# Nanobody variants against a Persephonella CZB domain-containing protein

The target is a CZB domain-containing protein from unclassified Persephonella, possibly a single domain of it.

Target sequence: MKKINELAEDIDIYISQHAIYINRLEKAIEGKLEFKPTDCHSCAFGKAIDLIKDECMENLPENLKTLFKEIYDLHCEFHNISKNILESKEKEKQLEKIKDISTKLFQKLLQFKNTAKKEPTTI

Starting nanobody, numbered sequentially along the chain: QVQLVESGGGLVQAGGSLRLSCAASGYTVSDGNFGWFRQAPGKEREGVAAMDGGIGLTLYADSVKGRFTISRDKGKNTVYLQMDSLKPEDTATYYCAAGSFGFSPSFWKHWGQGTQVTVSS

Every structure and every change in binding here is computed by a model, and none is measured.

## CDR3 and the target's helices

Problem: What's the likely effect of F107->A in the binder's CDR3?

Solution: Likely a large loss in binding. F107 rests against the target's K3, E6, L7, A48 and I52, all on helices, and with alanine the model cannot place the binder reliably. A methyl group presumably leaves empty the largely hydrophobic site that the ring fills. The starting design remains the current lead.

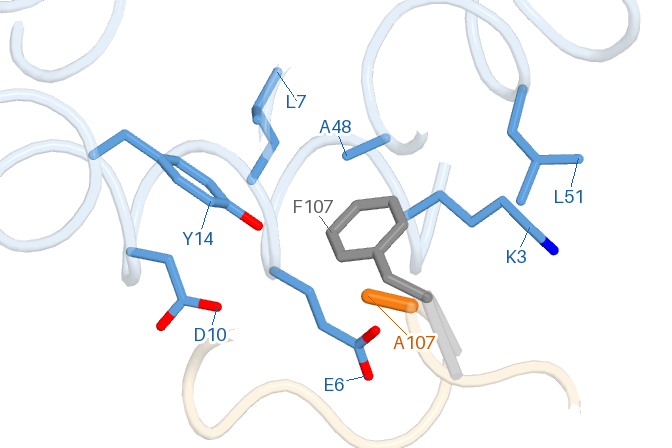
F107->A near target K3, E6, L7, A48 and L51, with the old side chain gray, the new one orange and target residues blue. These views use one predicted model apiece and draw its polar contacts as dashes; some don't hold up in repeat predictions, and the text doesn't count them.

Problem: True or false: L57->G in CDR2, with F103->S and S106->K in CDR3, would boost predicted affinity.

Solution: False; predicted affinity drops sharply. In the current lead, L57 lies against target Q17 and I20, F103 grazes target D10, and S106 touches target K3 while hydrogen bonding to E6. The variant has no dependable pose. Stripping away two hydrophobic side chains could be costly, but no single mutation can be blamed.

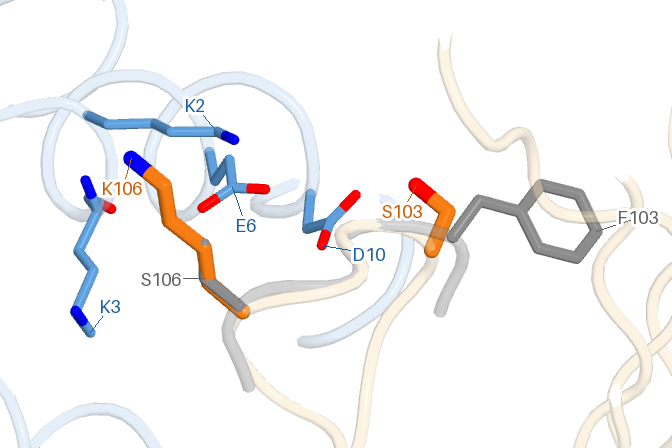
S106->K and F103->S laid onto the earlier pose, near target K2, K3, E6 and D10.

Problem: Is the binder worse than the current lead after L59->Q in CDR2, with G99->L and G102->L in CDR3?

Solution: Yes, it is predicted to bind far worse. L59 covers target I13, while G99 and G102 only brush target K47 and I13, respectively. After the mutations, no convincing complex emerges. Glutamine is a more polar partner for isoleucine, and leucines may crowd a loop that relies on glycine's flexibility, though these effects are not separated.

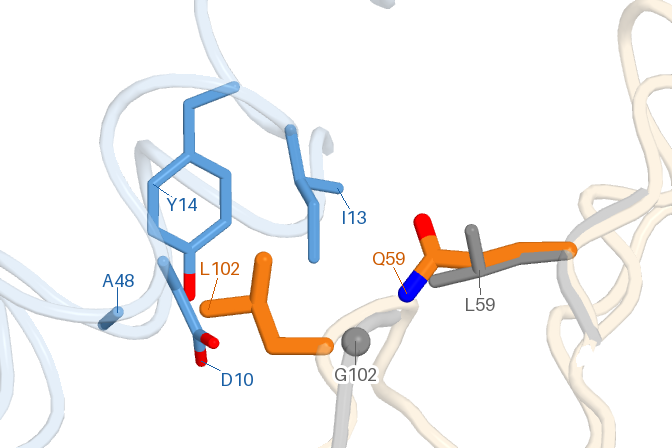
G102->L and L59->Q laid onto the earlier pose, near target D10, I13, Y14 and A48.

Problem: What's the likely effect of G99->D, P105->M and S106->N, all in CDR3?

Solution: Likely a gain in binding. Where G99 hardly reaches target K47, D99 leans against it and forms a salt bridge. M105, like the proline, only skims target E6. N106 keeps serine's contact with target K3 and its hydrogen bond to E6, and presses more closely on E6. The new charge pair is a plausible source of the gain, but the mutations arrive together. All three carry forward in what is now the current lead.

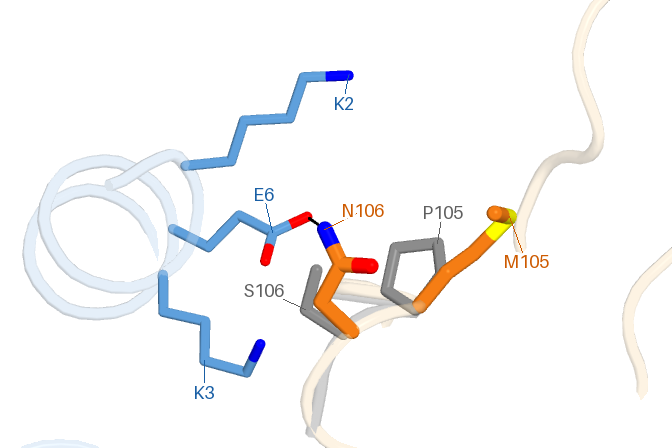
S106->N and P105->M near target K2, K3 and E6.

## The CDR2 edge and the CDR3 loop

Problem: True or false: G54->W in CDR2 would raise the binder's predicted affinity.

Solution: False; predicted affinity falls a long way. G54 makes only glancing contact with target R24 and the loop residue F35, whereas tryptophan spreads over target Y21, F35 and T38. These added contacts do not explain the loss. Perhaps the CDR2 backbone needs a shape that glycine adopts more easily.

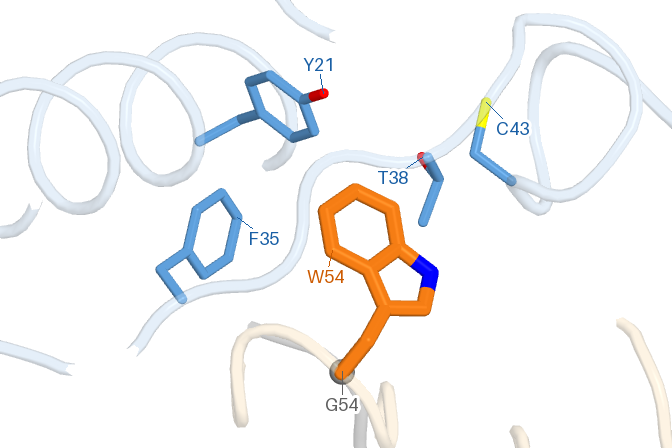
G54->W beside target Y21, F35, T38 and C43.

Problem: Does N33->V in CDR1, with G102->A and N106->T in CDR3, make a worse binder than the current lead?

Solution: Yes, the model expects much weaker binding. N33 and G102 lie at the fringe of target A44 and I13, respectively, while N106 meets target K3 and hydrogen bonds to E6. The variant cannot be positioned with confidence. Branched side chains and the loss of a glycine can all restrict a loop, but the cause is unresolved.

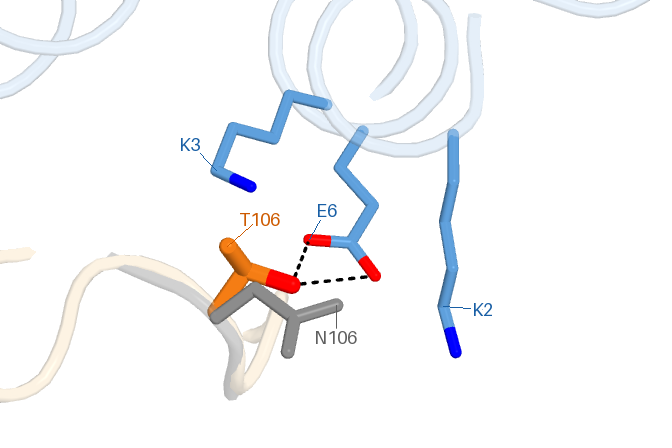
N106->T near target K2, K3 and E6.

Problem: What's the likely effect of N106->S, which restores the original CDR3 residue?

Solution: Likely a gain in binding. Serine keeps the contact with target K3 and the hydrogen bond to E6, giving up only asparagine's extra packing against E6. A small hydroxyl may simply make that bond with less crowding. This variant becomes the current lead, retaining D99 and M105. The result also suggests that the earlier gain comes from one or both of those residues, and not from N106.

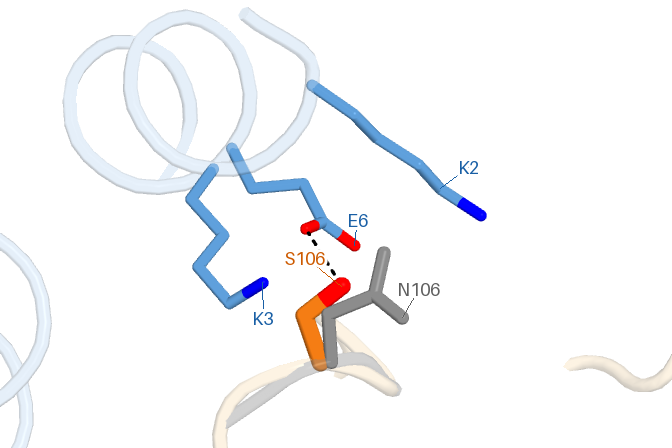
N106->S near target K2, K3 and E6.

## Polar contacts at target Q17 and E6

Problem: True or false: D52->F in CDR2 would improve predicted affinity.

Solution: False; predicted affinity plunges. The binder's D52 hydrogen bonds to target Q17, and with phenylalanine the model finds no trustworthy pose. The ring cannot accept that bond and may be too large for the space.

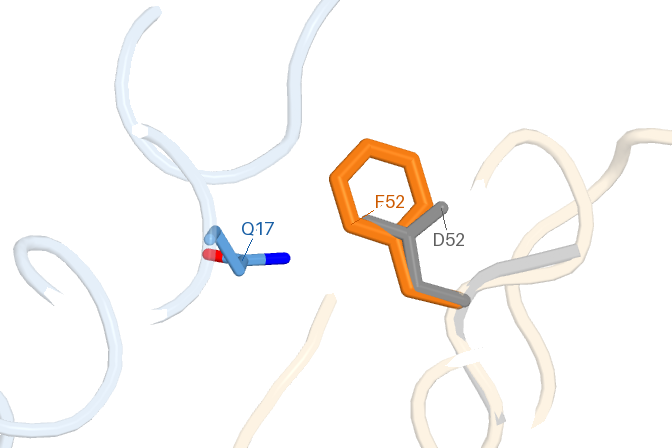
D52->F laid onto the earlier pose, beside target Q17.

Problem: Is the binder worse than the current lead after S106->D in CDR3?

Solution: Yes, it is predicted to bind worse. Aspartate still touches target K3 and gains a salt bridge to K2. However, it loses serine's hydrogen bond to target E6 and sets its own negative charge against that glutamate. The repulsion and the lost bond probably outweigh the new bridge, so a charge has to be judged against all its neighbors.

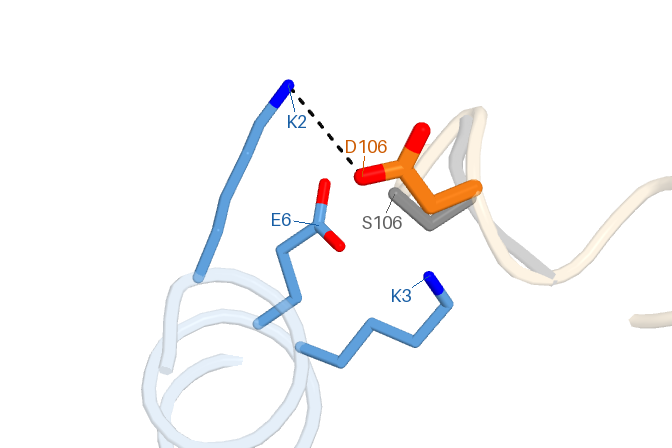
S106->D among target K2, K3 and E6.

Problem: What's the likely effect of D52->S in CDR2, with G102->A and K109->H in CDR3?

Solution: Likely a large loss in binding. The binder settles into a different pose. D52's hydrogen bond to target Q17 and K109's contact with target L51 disappear, and neither replacement finds a stable partner. A102 sits against target D12, where glycine only grazed I13. Losing the Q17 bond may help displace the binder, but the mutations are not tested apart.

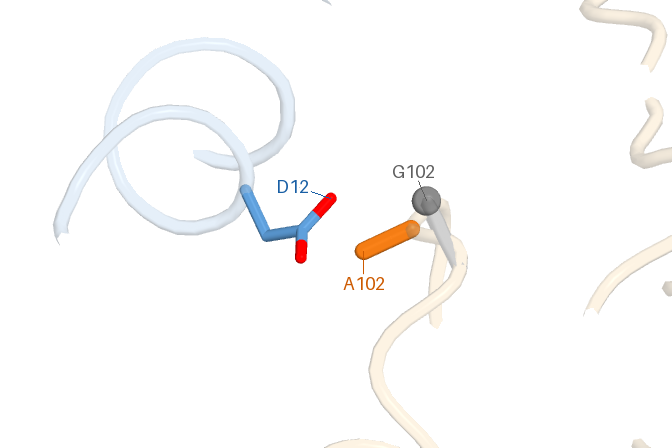
G102->A near target D12, with the old binder laid onto the new pose.

## The aromatic side chains of CDR3

Problem: True or false: L57->W in CDR2, with F101->N and F107->K in CDR3, would boost predicted affinity.

Solution: False; predicted affinity is far lower, and the model cannot settle on a pose. In the current lead, L57 meets target Q17 and I20, F101 covers target I13 and Q17, and F107 nestles among target K3, E6, L7, A48, L51 and I52. Both rings give way to polar groups while position 57 grows bulkier. Lysine seems ill suited to the hydrophobic site at 107, though its share of the loss is unknown.

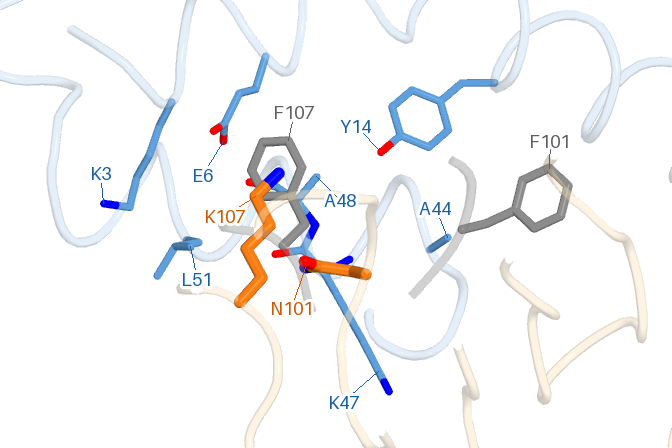
F107->K and F101->N near target K3, E6, Y14, A44, K47, A48 and L51.

Problem: Does F101->Y in CDR3 leave the binder worse than the current lead?

Solution: No, it is predicted to bind about the same. Tyrosine lies over target I13 and Q17 just as phenylalanine does. Nearby, the binder's I55 trades packing against target R24 for a backbone hydrogen bond to it, and L57 loses touch with target I20. The extra hydroxyl appears tolerated without adding anything, and the current lead keeps F101.

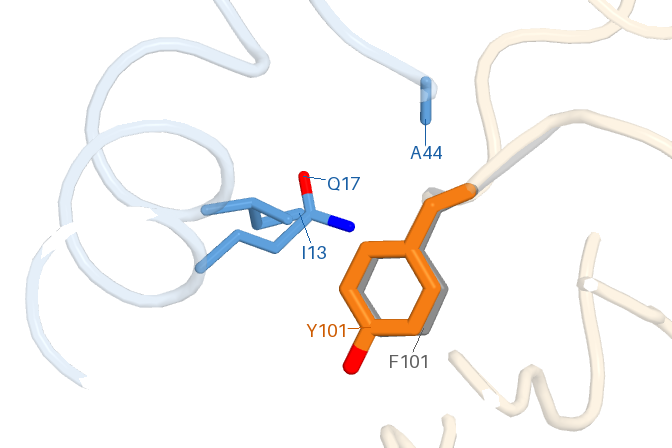
F101->Y beside target I13, Q17 and A44.

Problem: What's the likely effect of F107->N in CDR3?

Solution: Likely a severe loss in binding. Asparagine hydrogen bonds to target Y14 but gives up all of the ring's packing, including that with target L7, A48, L51 and I52. The binder's S106 also leaves target K3, and its K109 comes close to that same positive charge. A hydrogen bond appears to be poor compensation for a well-filled hydrophobic site.

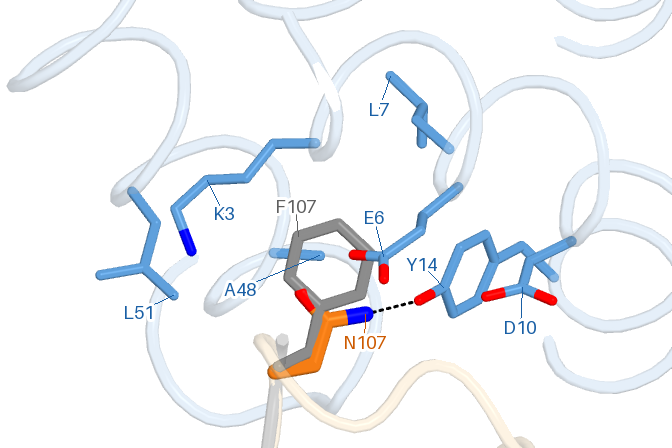
F107->N among target K3, E6, L7, D10, Y14, A48 and L51.

Problem: True or false: F107->V in CDR3 would strengthen predicted binding.

Solution: False; predicted affinity goes steeply down. Valine is hydrophobic, yet of the ring's target partners it reaches only A48. Taken with alanine and asparagine, this suggests that the site needs size as well as nonpolar character, with a side chain large enough to span from L7 to L51 and I52.

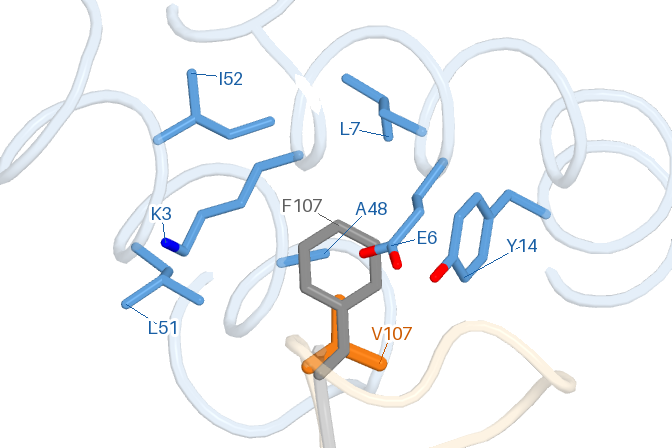
F107->V among target K3, E6, L7, Y14, A48, L51 and I52.

## CDR2 and the surface from target Q17 to F35

Problem: Is the binder worse than the current lead after D52->N in CDR2?

Solution: Yes, it is predicted to bind worse. The pose shifts, and N52 hydrogen bonds to target E26 in place of D52's bond to Q17. Asparagine is nearly the same shape as aspartate, but it is neutral and swaps an acceptor oxygen for a donor group. Since phenylalanine and the serine-containing variant also lose the original pose, the carboxylate probably helps orient the binder.

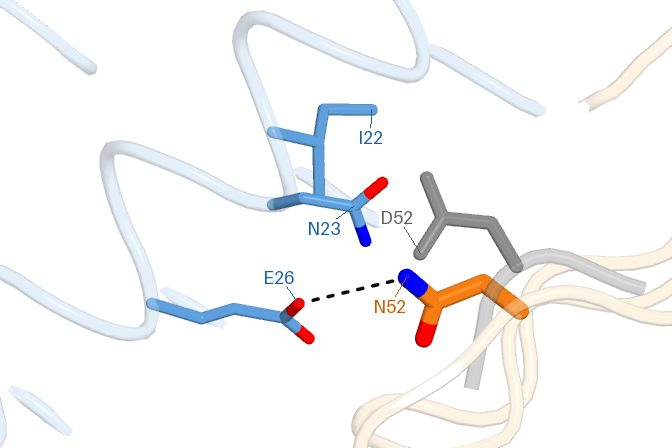
D52->N near target I22, N23 and E26, with the old binder laid onto the new pose.

Problem: What's the likely effect of G54->Y in CDR2, with F101->L and S106->K in CDR3?

Solution: Likely a loss in binding. Unlike glycine, Y54 lies against target Y21, F35 and T38, and it hydrogen bonds to the backbone of target K36. L101 keeps the ring's contacts with target I13 and Q17. K106 stretches along target K2, K3 and E6, and the hydrogen bond to E6 now involves backbone. These contacts do not account for the decline. It echoes the result with W54, though here any of the mutations may contribute.

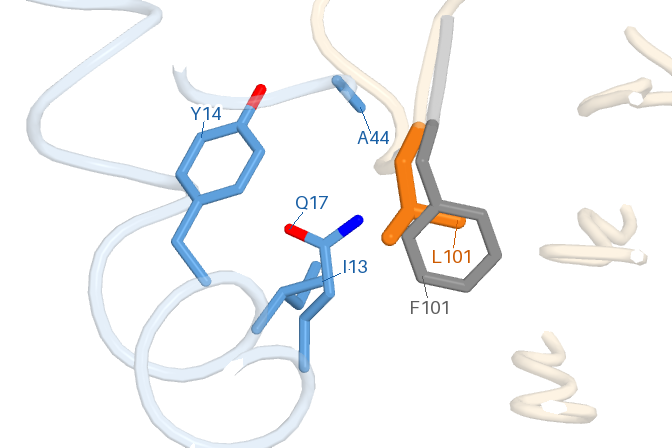
F101->L near target I13, Y14, Q17 and A44.

Problem: True or false: I55->V in CDR2, with D99->S and S106->R in CDR3, would boost predicted affinity.

Solution: False; predicted affinity drops heavily, and no reliable pose remains. In the current lead, I55 fits against target Q17, I20, R24 and F35, D99 pairs with target K47, and S106 hydrogen bonds to target E6. Valine has less reach, serine cannot form a salt bridge, and arginine brings bulk and positive charge near target K2 and K3. Each could hurt, and their effects cannot be separated.

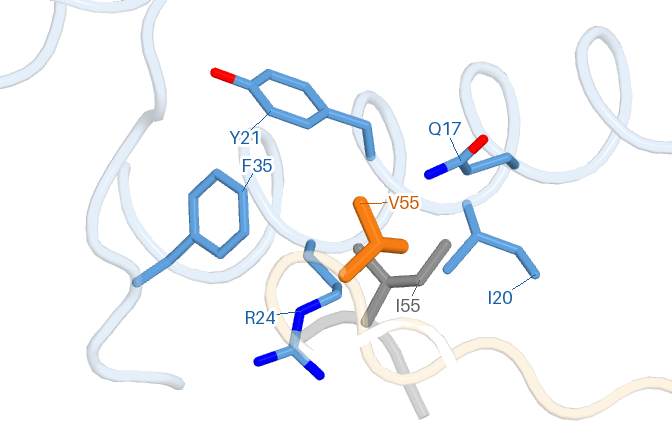
I55->V beside target Q17, I20, Y21, R24 and F35.

## The whole interface

The best design overall carries G99->D and P105->M, with serine back at 106. It has a confidently modelled interface and is predicted to bind better than the starting nanobody.

Final sequence: QVQLVESGGGLVQAGGSLRLSCAASGYTVSDGNFGWFRQAPGKEREGVAAMDGGIGLTLYADSVKGRFTISRDKGKNTVYLQMDSLKPEDTATYYCAADSFGFSMSFWKHWGQGTQVTVSS

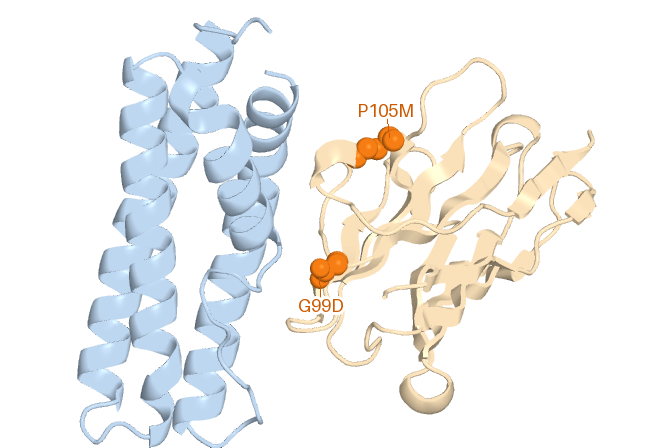
The final complex, with the target pale blue, the binder pale orange and the side chains that differ from the start as orange spheres.

The predictions favor a large hydrophobic ring at binder position 107, filling the site lined by target L7, A48, L51 and I52. They favor aspartate at 52, bonded to target Q17, and a small neutral hydrogen-bond donor, serine, at 106 beside target E6. Aspartate at 99 suits target K47, although its predicted benefit is never separated from that of M105.

Either phenylalanine or tyrosine serves at 101, over target I13 and Q17. The binder's I55, L57 and L59 supply hydrophobic cover along target I13, Q17, I20, R24 and F35, while S104 hydrogen bonds to target D10 and K109 touches target L51. None of these five is tested alone, so the case for keeping them rests mainly on their modelled contacts.

The predictions disfavor small or polar residues at 107, replacement of D52, a negative charge next to target E6, and bulky aromatics at 54. Every variant that replaces G102 also fares badly, though always alongside other mutations. Throughout, keeping the contacts that appear to hold the pose counts for more than adding new ones at its edge.